# Reading a minibinder's interface, change by change

The starting design is a 66-residue minibinder that lays its first helix across the target, a plasmid stabilization system protein from Pseudomonadota.

Target sequence: MAKIGFSPKSRQDLLDIGDYIAKDNRANARRFVAKLMEQCQRIGNAPMGYVSRDDLAQGLRMAALERYVIFFRVIDNTVRIERVLHGARNLPAILERDGEDSAD

Starting design: SKYDPYFPEFLEFYLENKQDFPGFNPGDPEASEPFMQGFVKELKKKLPDLTDEEAKEIFRDSIKDL

Co-folded model of the target and the binder:
């Protein structure tokens, strides 16, 4: 089981998702964010079992939960959650800009 | 960070409690002090072996770069 880390952008994504849902229903926001965290744990159990998206960014993998997509990388036995994004967004454009901002 | 595994604990506290702490602002640590103290109290209930300073470091790490 790999350790799970969260990029700064993924932390902001998760806060934004929780805040967005909470405007309509705070209990639903808490329940959905808990489901997202459970999915992150499932990723940590078998990270290489999730689809590669090298087409979007080198080393990137993804998992879905409902309308959201969790993007992550595997780094030295650690899973780093890179982004958590609504699937209707322009994901290639968002991830391209992330690559330009990276200090890799 | 070594505190990354605790971000889910911060997020849970945030969603449950932020309405009770109107001064909380990730960009303003001084204004966020009451929210941090609430988090420290609740986190130590779940993880009683943490010191106050460790719980504060978890808080600061959770909000850096936000």
């Amino acid at each position: 089981m790999a350790k799970i880390g969260f990029s700064p952008k993924s932390r902001q994504d998760l806060l934004d998702i929780g805040d967005y849902i909470a405007k309509d229903n705070r209990a639903n926001a808490r329940r959905f964010v808990a489901k997202l965290m459970e999915q992150c744990q499932r990723i940590g159990n078998a990270p290489m079992g999730y689809v590669s998206r090298d087409d979007l960014a080198q080393g990137l993998r993804m998992a879905a939960l409902e309308r959201y997509v969790i993007f992550f990388r595997v780094i030295d036995n650690t899973v780093r959650i890179e982004r958590v994004l609504h699937g209707a967004r322009n994901l290639p454009a968002i991830l391209e800009r992330d690559g330009e901002d990276s200090a890799d | 960070s070594k505190y990354d595994p605790y971000f889910p604990e911060f997020l849970e506290f945030y969603l449950e409690n932020k309405q009770d702490f109107p001064g909380f602002n990730p960009g303003d640590p001084e204004a966020s002090e009451p929210f941090m103290q609430g988090f420290v109290k609740e986190l130590k209930k779940k993880l009683p072996d943490l010191t106050d300073e460790e719980a504060k470091e978890i808080f600061r790490d959770s909000i850096k770069d936000l």

Binder Phe7, Pro8, Leu11 and Leu15 cover a hydrophobic patch that includes target Phe6, Leu14, Leu15, Val33 and Met37. Polar residues along the helix meet target Asp19, Arg26 and Arg30, while the binder's third helix and tail lie by target Arg11.

Every structure and outcome here is a computed prediction, and nothing has been measured. Changes are always in the binder. Each mutant is made from and compared with the parent sequence, the best design so far, and is discarded unless it improves on it.

## Mutant 1

Q: Phe7Glu replaces a ring resting on target Phe6, Arg11 and Leu14. Leu66Ala shortens a side chain touching target Arg11, Gln12 and Leu15. Should we worry about binding?

A: Yes, it is predicted to worsen greatly. Glu7 loses target Leu14, and Ala66 only grazes target Gln12. Both changes remove hydrophobic cover, and the glutamate probably puts charge where it is poorly solvated.

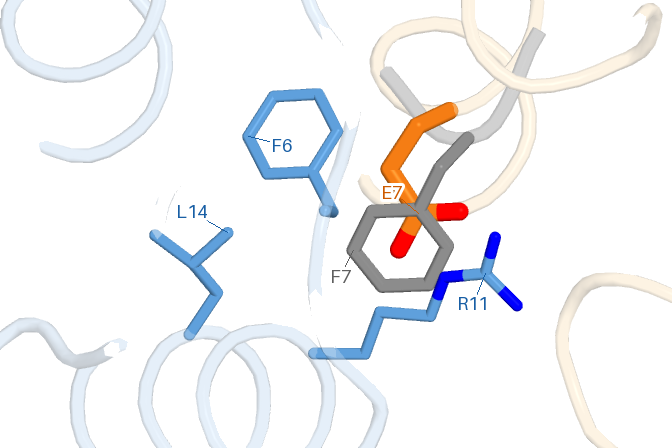
Phe7Glu by target Phe6, Arg11 and Leu14, with the old side chain gray, the new one orange and target residues blue. Only one of the repeated predictions is pictured each time, with dashes for its possible hydrogen bonds; a bond that most other predictions lack is treated as absent in the text.

## Mutant 2

Q: Lys18 forms a salt bridge with target Asp19, and Ser62 brushes target Arg11. Does Lys18Gln with Ser62Gly enhance binding?

A: No, it reduces predicted binding. Neutral Gln18 hardly reaches target Asp19, and binder Tyr14 loses its hydrogen bond there too. Leaving that carboxylate without partners may be the cost, though glycine could also loosen the third helix.

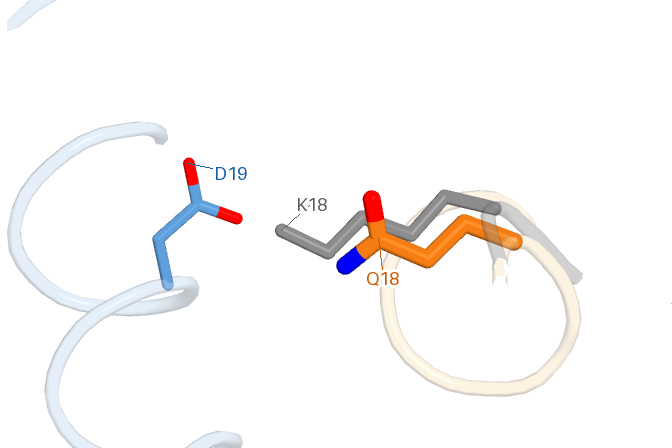
Lys18Gln beside target Asp19.

## Mutant 3

Q: Leu11 sits against target Leu14, Leu15 and Val33, and Glu16 pairs with target Arg30. True or false: the Leu11Phe, Glu16Ile mutant binds less tightly than the parent sequence.

A: True, the prediction is weaker binding. Phe11 additionally reaches target Gly18, Phe32 and Leu36, but Ile16 cannot keep the salt bridge, and binder Gln19 loses its hydrogen bond to target Arg26. The polar losses may outweigh the added packing.

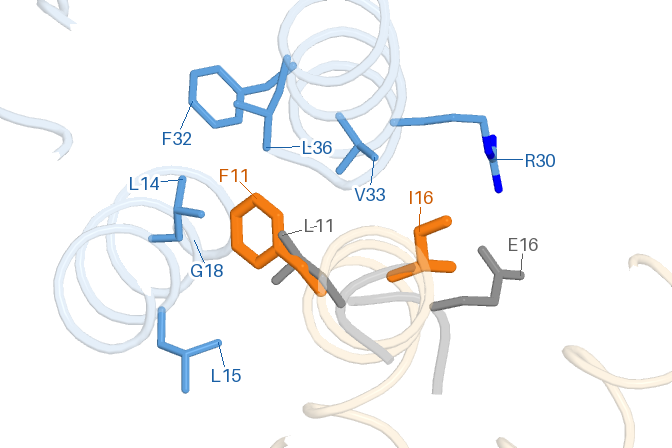
Leu11Phe and Glu16Ile among target Leu14, Leu15, Gly18, Arg30, Phe32, Val33 and Leu36.

## Mutant 4

Q: Leu11Phe returns at the hydrophobic patch, now with Asp61Asn. Asp61 holds target Arg11 through a salt bridge and a backbone hydrogen bond. Is the pair positive, negative or null for affinity?

A: Positive, by prediction, and this becomes the parent sequence. Phe11 again extends to target Gly18, Phe32 and Leu36, while Asn61 keeps only the backbone bond. The ring plausibly fills space that leucine leaves empty, which casts suspicion on Glu16Ile in the previous mutant.

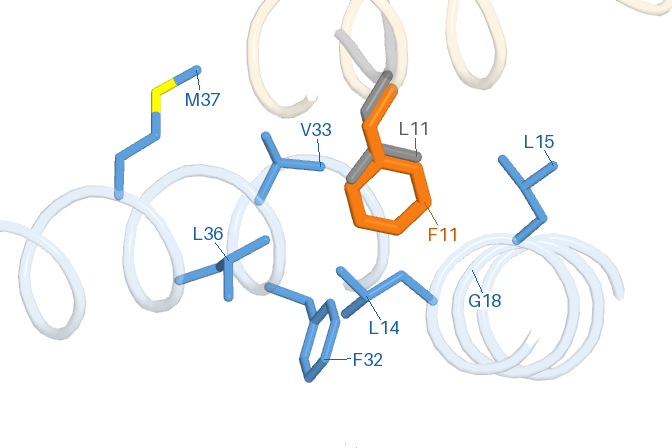
Leu11Phe amid target Leu14, Leu15, Gly18, Phe32, Val33, Leu36 and Met37.

## Mutant 5

Q: Pro5 skims target Ile4, and binder Leu15 lies on target Gly18 and Ala29. Is binding diminished by Pro5Gln with Leu15Val?

A: No, it is predicted to be enhanced, and both changes join the parent sequence. Gln5 makes a backbone-to-backbone hydrogen bond with target Ile4, perhaps because it has the amide hydrogen that proline lacks. Val15 settles on target Ala29 and Val33. Either change could be responsible.

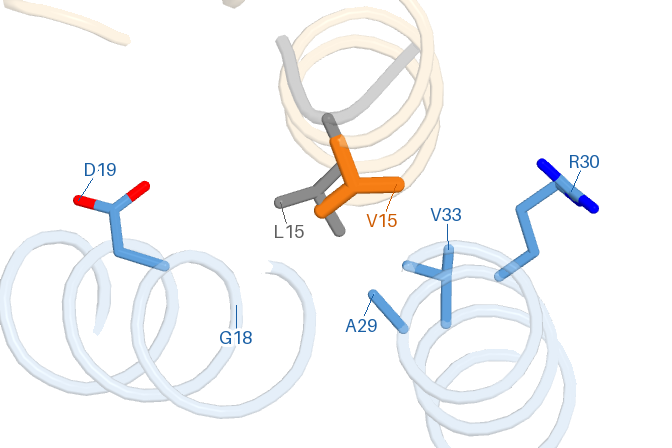
Leu15Val near target Gly18, Asp19, Ala29, Arg30 and Val33.

## Mutant 6

Q: Phe11Leu alters the ring in the hydrophobic patch, and Ser62Asn alters a residue whose backbone now bonds to target Arg11. Is there cause for concern?

A: Yes, predicted binding falls sharply. Leu11 gives up target Gly18, Phe32 and Leu36, and the backbone bonds from binder positions 5 and 62 disappear. This supports the ring's value, though Ser62Asn may share the blame.

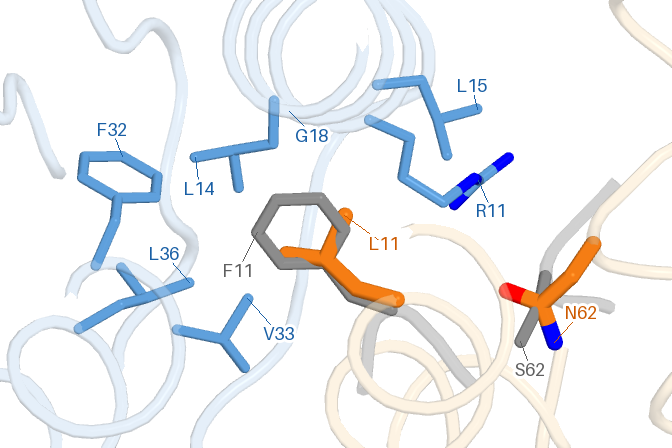
Phe11Leu and Ser62Asn with target Arg11, Leu14, Leu15, Gly18, Phe32, Val33 and Leu36.

## Mutant 7

Q: Glu9 just reaches target Met37, and Glu12 leans on target Val33 and Met37. Does Glu9Arg with Glu12Ala enhance binding?

A: No, predicted binding is essentially unaltered. Both new residues touch the target only lightly, suggesting that neither glutamate contributes much.

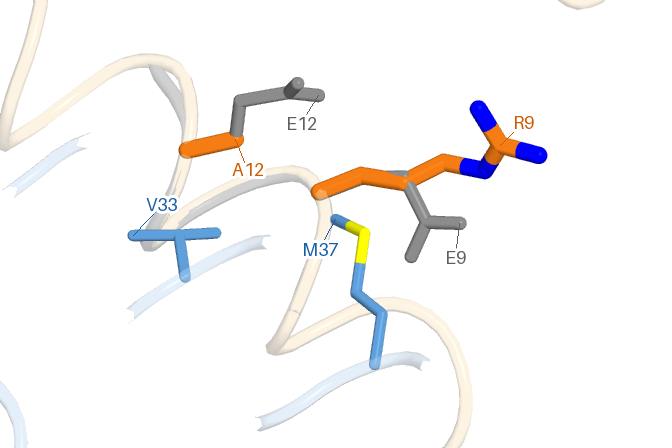
Glu12Ala and Glu9Arg by target Val33 and Met37.

## Mutant 8

Q: Phe7 now contacts target Phe6, Arg11, Leu14 and Leu15, while Ile63 grazes target Arg11. True or false: Phe7Tyr with Ile63Ala loosens binding.

A: True, it is predicted to bind less tightly. Tyr7 hydrogen-bonds to the backbone of target Arg11, but both it and binder Phe10 lose target Leu15. The hydroxyl may displace the ring, or Ala63 may support the binder's fold less well.

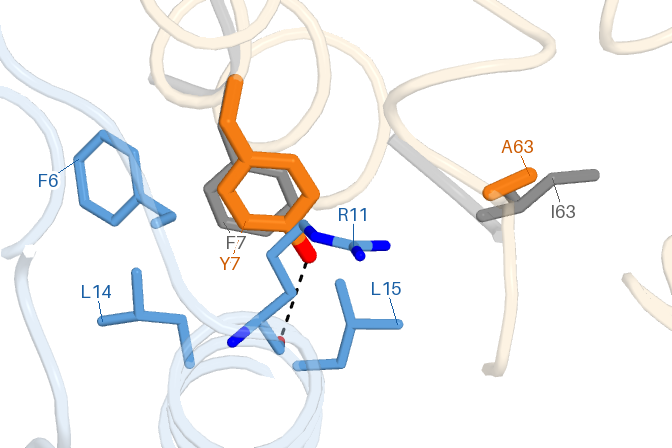
Phe7Tyr and Ile63Ala with target Phe6, Arg11, Leu14 and Leu15.

## Mutant 9

Q: Glu12 touches target Val33 and Met37. Tyr14 rests on target Leu15 and hydrogen-bonds to target Asp19. How would you rate Glu12Leu with Tyr14Leu: positive, negative or null?

A: Strongly negative, the prediction says. Leu12 keeps the same neighbours, but binder Leu14 retains only target Leu15. Losing the tyrosine's reach and hydroxyl is the likelier cause.

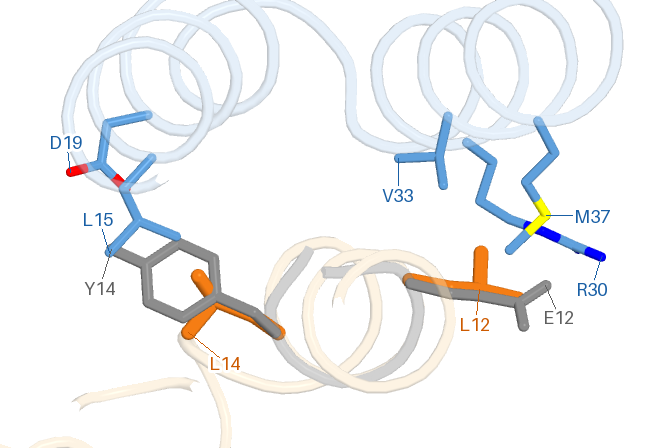
Glu12Leu and Tyr14Leu by target Leu15, Asp19, Arg30, Val33 and Met37.

## Mutant 10

Q: Glu9Tyr and Glu12Asp replace the glutamates beside target Met37. Is binding diminished?

A: No, it is predicted to stay about level. Tyr9 remains peripheral, and Asp12 trades target Met37 for a salt bridge with target Arg30. Binder Lys46 also comes near that arginine, so repulsion may offset the gain.

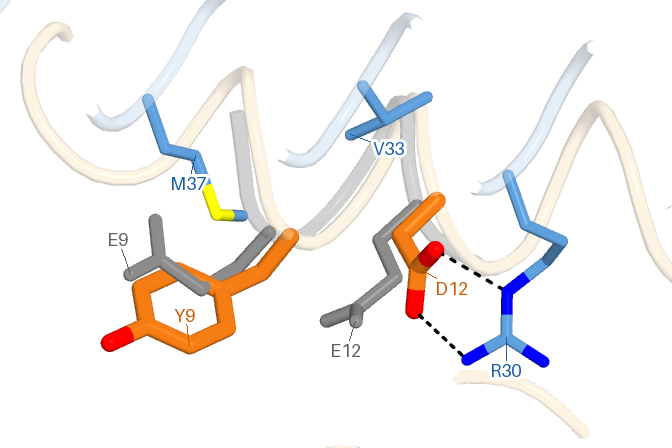
Glu12Asp and Glu9Tyr near target Arg30, Val33 and Met37.

## Mutant 11

Q: Val15 sits on target Ala29 and Val33, and Asp65 on target Pro8. Should Val15Phe with Asp65Trp worry us?

A: Yes, binding is predicted to be far worse. The complex has no reliable modelled arrangement, so contacts cannot explain the result. Crowding at binder position 15 is one guess.

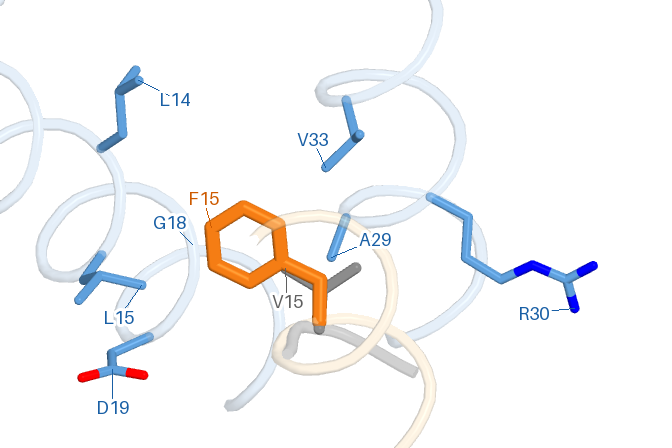
Val15Phe with target Leu14, Leu15, Gly18, Asp19, Ala29, Arg30 and Val33.

## Mutant 12

Q: Phe7His swaps the ring lying over target Leu14 and Leu15, and Glu9Ile alters the light touch on target Met37. Does this mutant enhance binding?

A: No, predicted binding drops steeply. His7 loses both leucines, while Ile9 stays marginal. Since position 9 has tolerated other residues, the smaller, more polar ring is the probable cause.

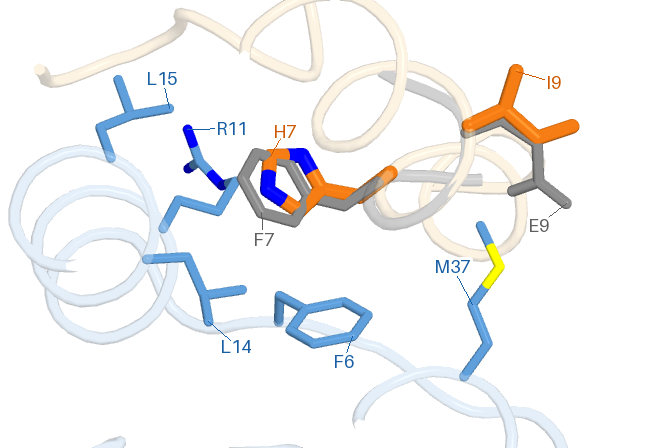
Phe7His and Glu9Ile by target Phe6, Arg11, Leu14, Leu15 and Met37.

## Mutant 13

Q: Glu16 forms a salt bridge with target Arg30, and the backbone of Lys64 bonds to target Arg11. True or false: Glu16Leu with Lys64Tyr weakens binding.

A: True, as predicted here. Leu16 touches target Arg30 without balancing its charge, and Tyr64 makes no lasting contact. As with isoleucine, a hydrophobic residue at position 16 seems a poor trade, though the tail's lost contacts may matter too.

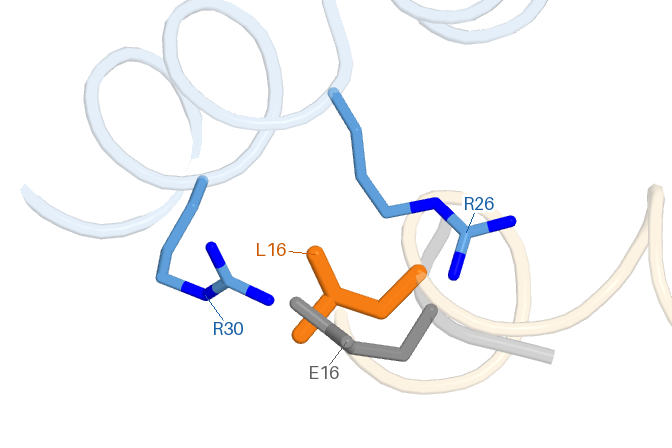
Glu16Leu beside target Arg26 and Arg30.

## Mutant 14

Q: Binder Pro8 nestles against target Phe6 and Met37, and Val15 against target Ala29 and Val33. Is Pro8Lys with Val15Ala positive, negative or null?

A: Heavily negative for predicted affinity. Lys8 stretches to target Cys40 but brings charge to a nonpolar surface, and Ala15 scarcely reaches its neighbours. Binder Phe7 and Phe10 also lose target Leu15, suggesting a less snug helix.

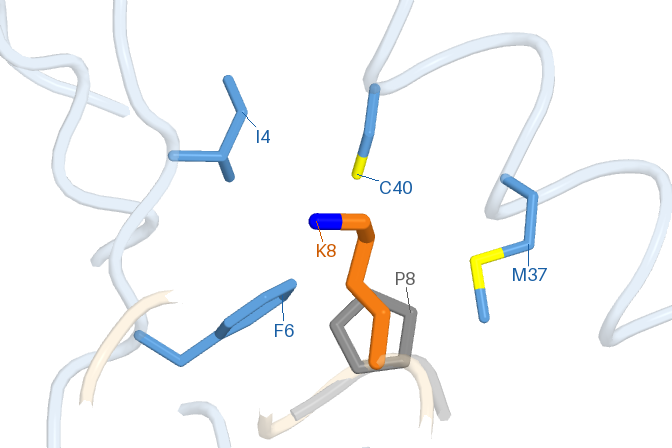
Pro8Lys among target Ile4, Phe6, Met37 and Cys40.

## Mutant 15

Q: Glu12Ala trims the side chain on target Val33 and Met37, and Ser62Leu replaces a residue bonded through its backbone to target Arg11. Is binding diminished?

A: Yes, predicted binding declines. Ala12 again makes little contact. Leu62 leans on target Arg11, but the backbone bonds from positions 61 and 62 are gone. Glu12Ala was tolerated earlier, so Ser62Leu is the likelier cause.

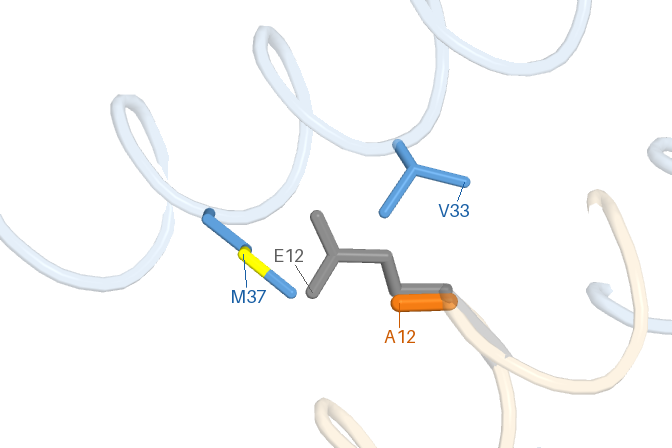
Glu12Ala by target Val33 and Met37.

## Mutant 16

Q: Asp4 rests on target Gly5, and Ile63 brushes target Arg11. Need we worry about Asp4Pro with Ile63Asn?

A: Yes, binding is expected to worsen. Pro4 only skims the target's strand, Asn63 stays peripheral, and binder Phe10 loses target Leu15. These small shifts explain little, though both replacements of Ile63 accompany losses, hinting at a structural role.

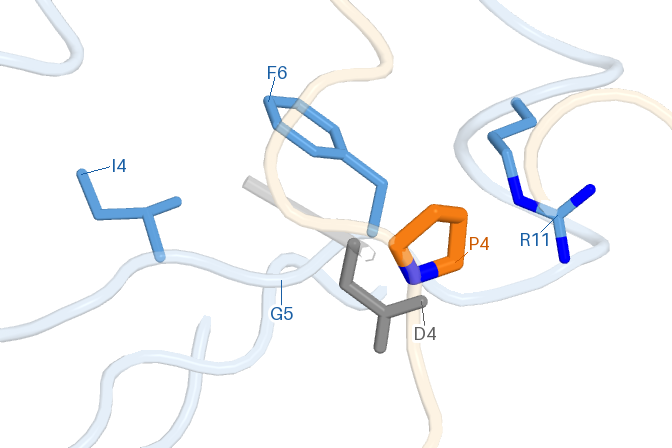
Asp4Pro near target Ile4, Gly5, Phe6 and Arg11.

## Mutant 17

Q: Gln5 and Lys64 use their backbones to bond to target Ile4 and Arg11, respectively. Does Gln5His with Lys64Arg enhance binding?

A: No, the prediction hardly moves. Arg64 preserves its bond, while His5 exchanges its own for packing on target Lys3. The bond to target Ile4 therefore seems replaceable.

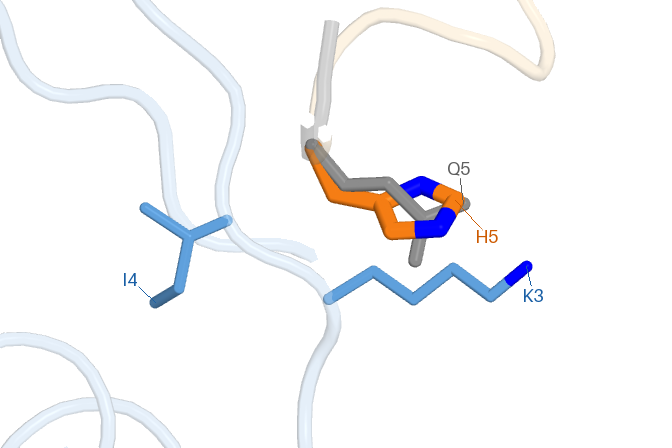
Gln5His beside target Lys3 and Ile4.

## Mutant 18

Q: Gln5Asp alters the residue bonded to target Ile4, and Val15Leu the one on target Ala29 and Val33. True or false: this mutant binds less tightly.

A: True, modelled binding is weaker. Asp5 touches target Ile4 without the bond, and binder Leu15 shifts from target Val33 toward Gly18. Because His5 loses that bond harmlessly, valine's fit may be the difference, though aspartate's charge could contribute.

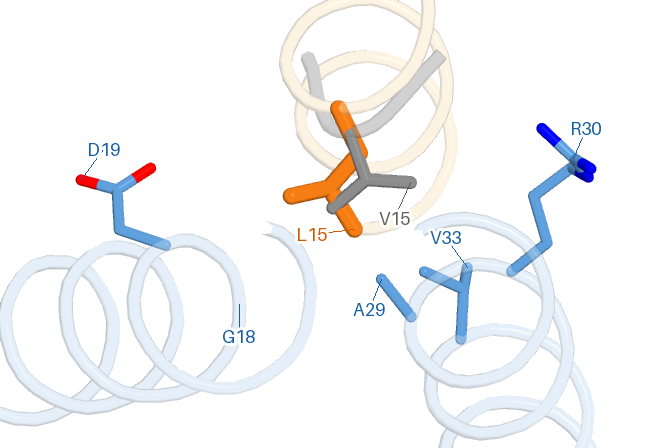
Val15Leu near target Gly18, Asp19, Ala29, Arg30 and Val33.

## Mutant 19

Q: Glu12 lies on target Val33 and Met37, and Asn61 bonds through its backbone to target Arg11. Is Glu12Gln with Asn61Glu positive, negative or null?

A: Null, most likely, as predicted binding is similar. Both residues keep their contacts, suggesting that charge matters little at either position.

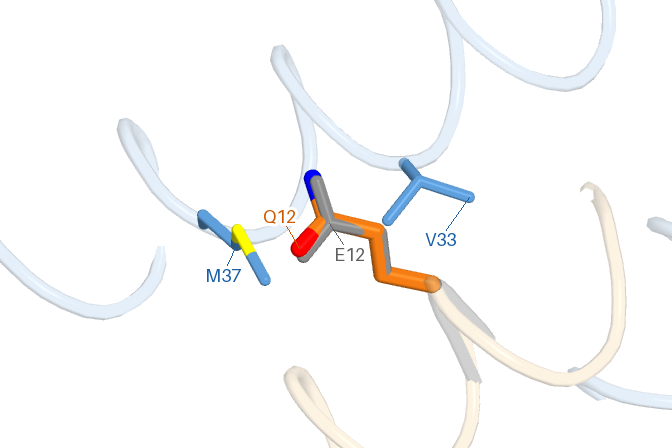
Glu12Gln by target Val33 and Met37.

## What the predictions favor

The best design overall is mutant 5, which carries Pro5Gln, Leu11Phe, Leu15Val and Asp61Asn. It is predicted to bind far better than the start, with a confidently modelled interface.

Final design: SKYDQYFPEFFEFYVENKQDFPGFNPGDPEASEPFMQGFVKELKKKLPDLTDEEAKEIFRNSIKDL

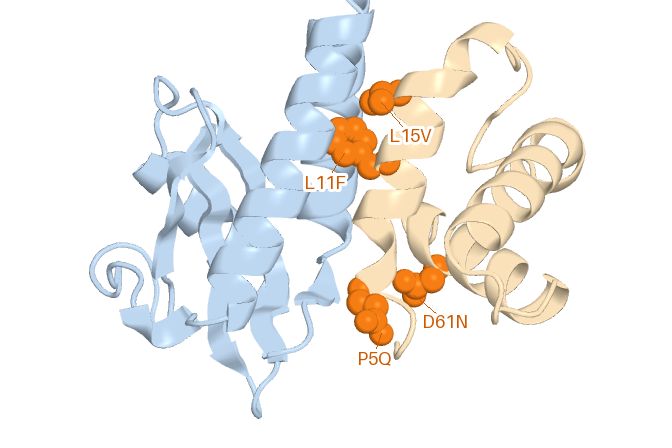
The whole final complex, with the target pale blue, the binder pale orange and side chains that differ from the start as orange spheres.

Because changes come in pairs, single-position preferences are inferences. The predictions favor a hydrophobic core on the binder's first helix: Phe7 over target Phe6, Leu14 and Leu15, Pro8 beside target Met37, Phe11 reaching target Phe32 and Leu36, and compact Val15 on target Ala29 and Val33.

Around that core, they favor matched polar partners: binder Tyr14 and Lys18 for target Asp19, Glu16 for target Arg30, and backbone bonds from positions 61, 62 and 64 to target Arg11. Binder positions 9, 12 and 61 appear tolerant, while Ser62 and Ile63 are safest kept.

Avoid polar or charged replacements at binder positions 7 and 8, shrinking Phe11, going larger or smaller than valine at position 15, and stripping target Asp19 or Arg30 of its polar partners.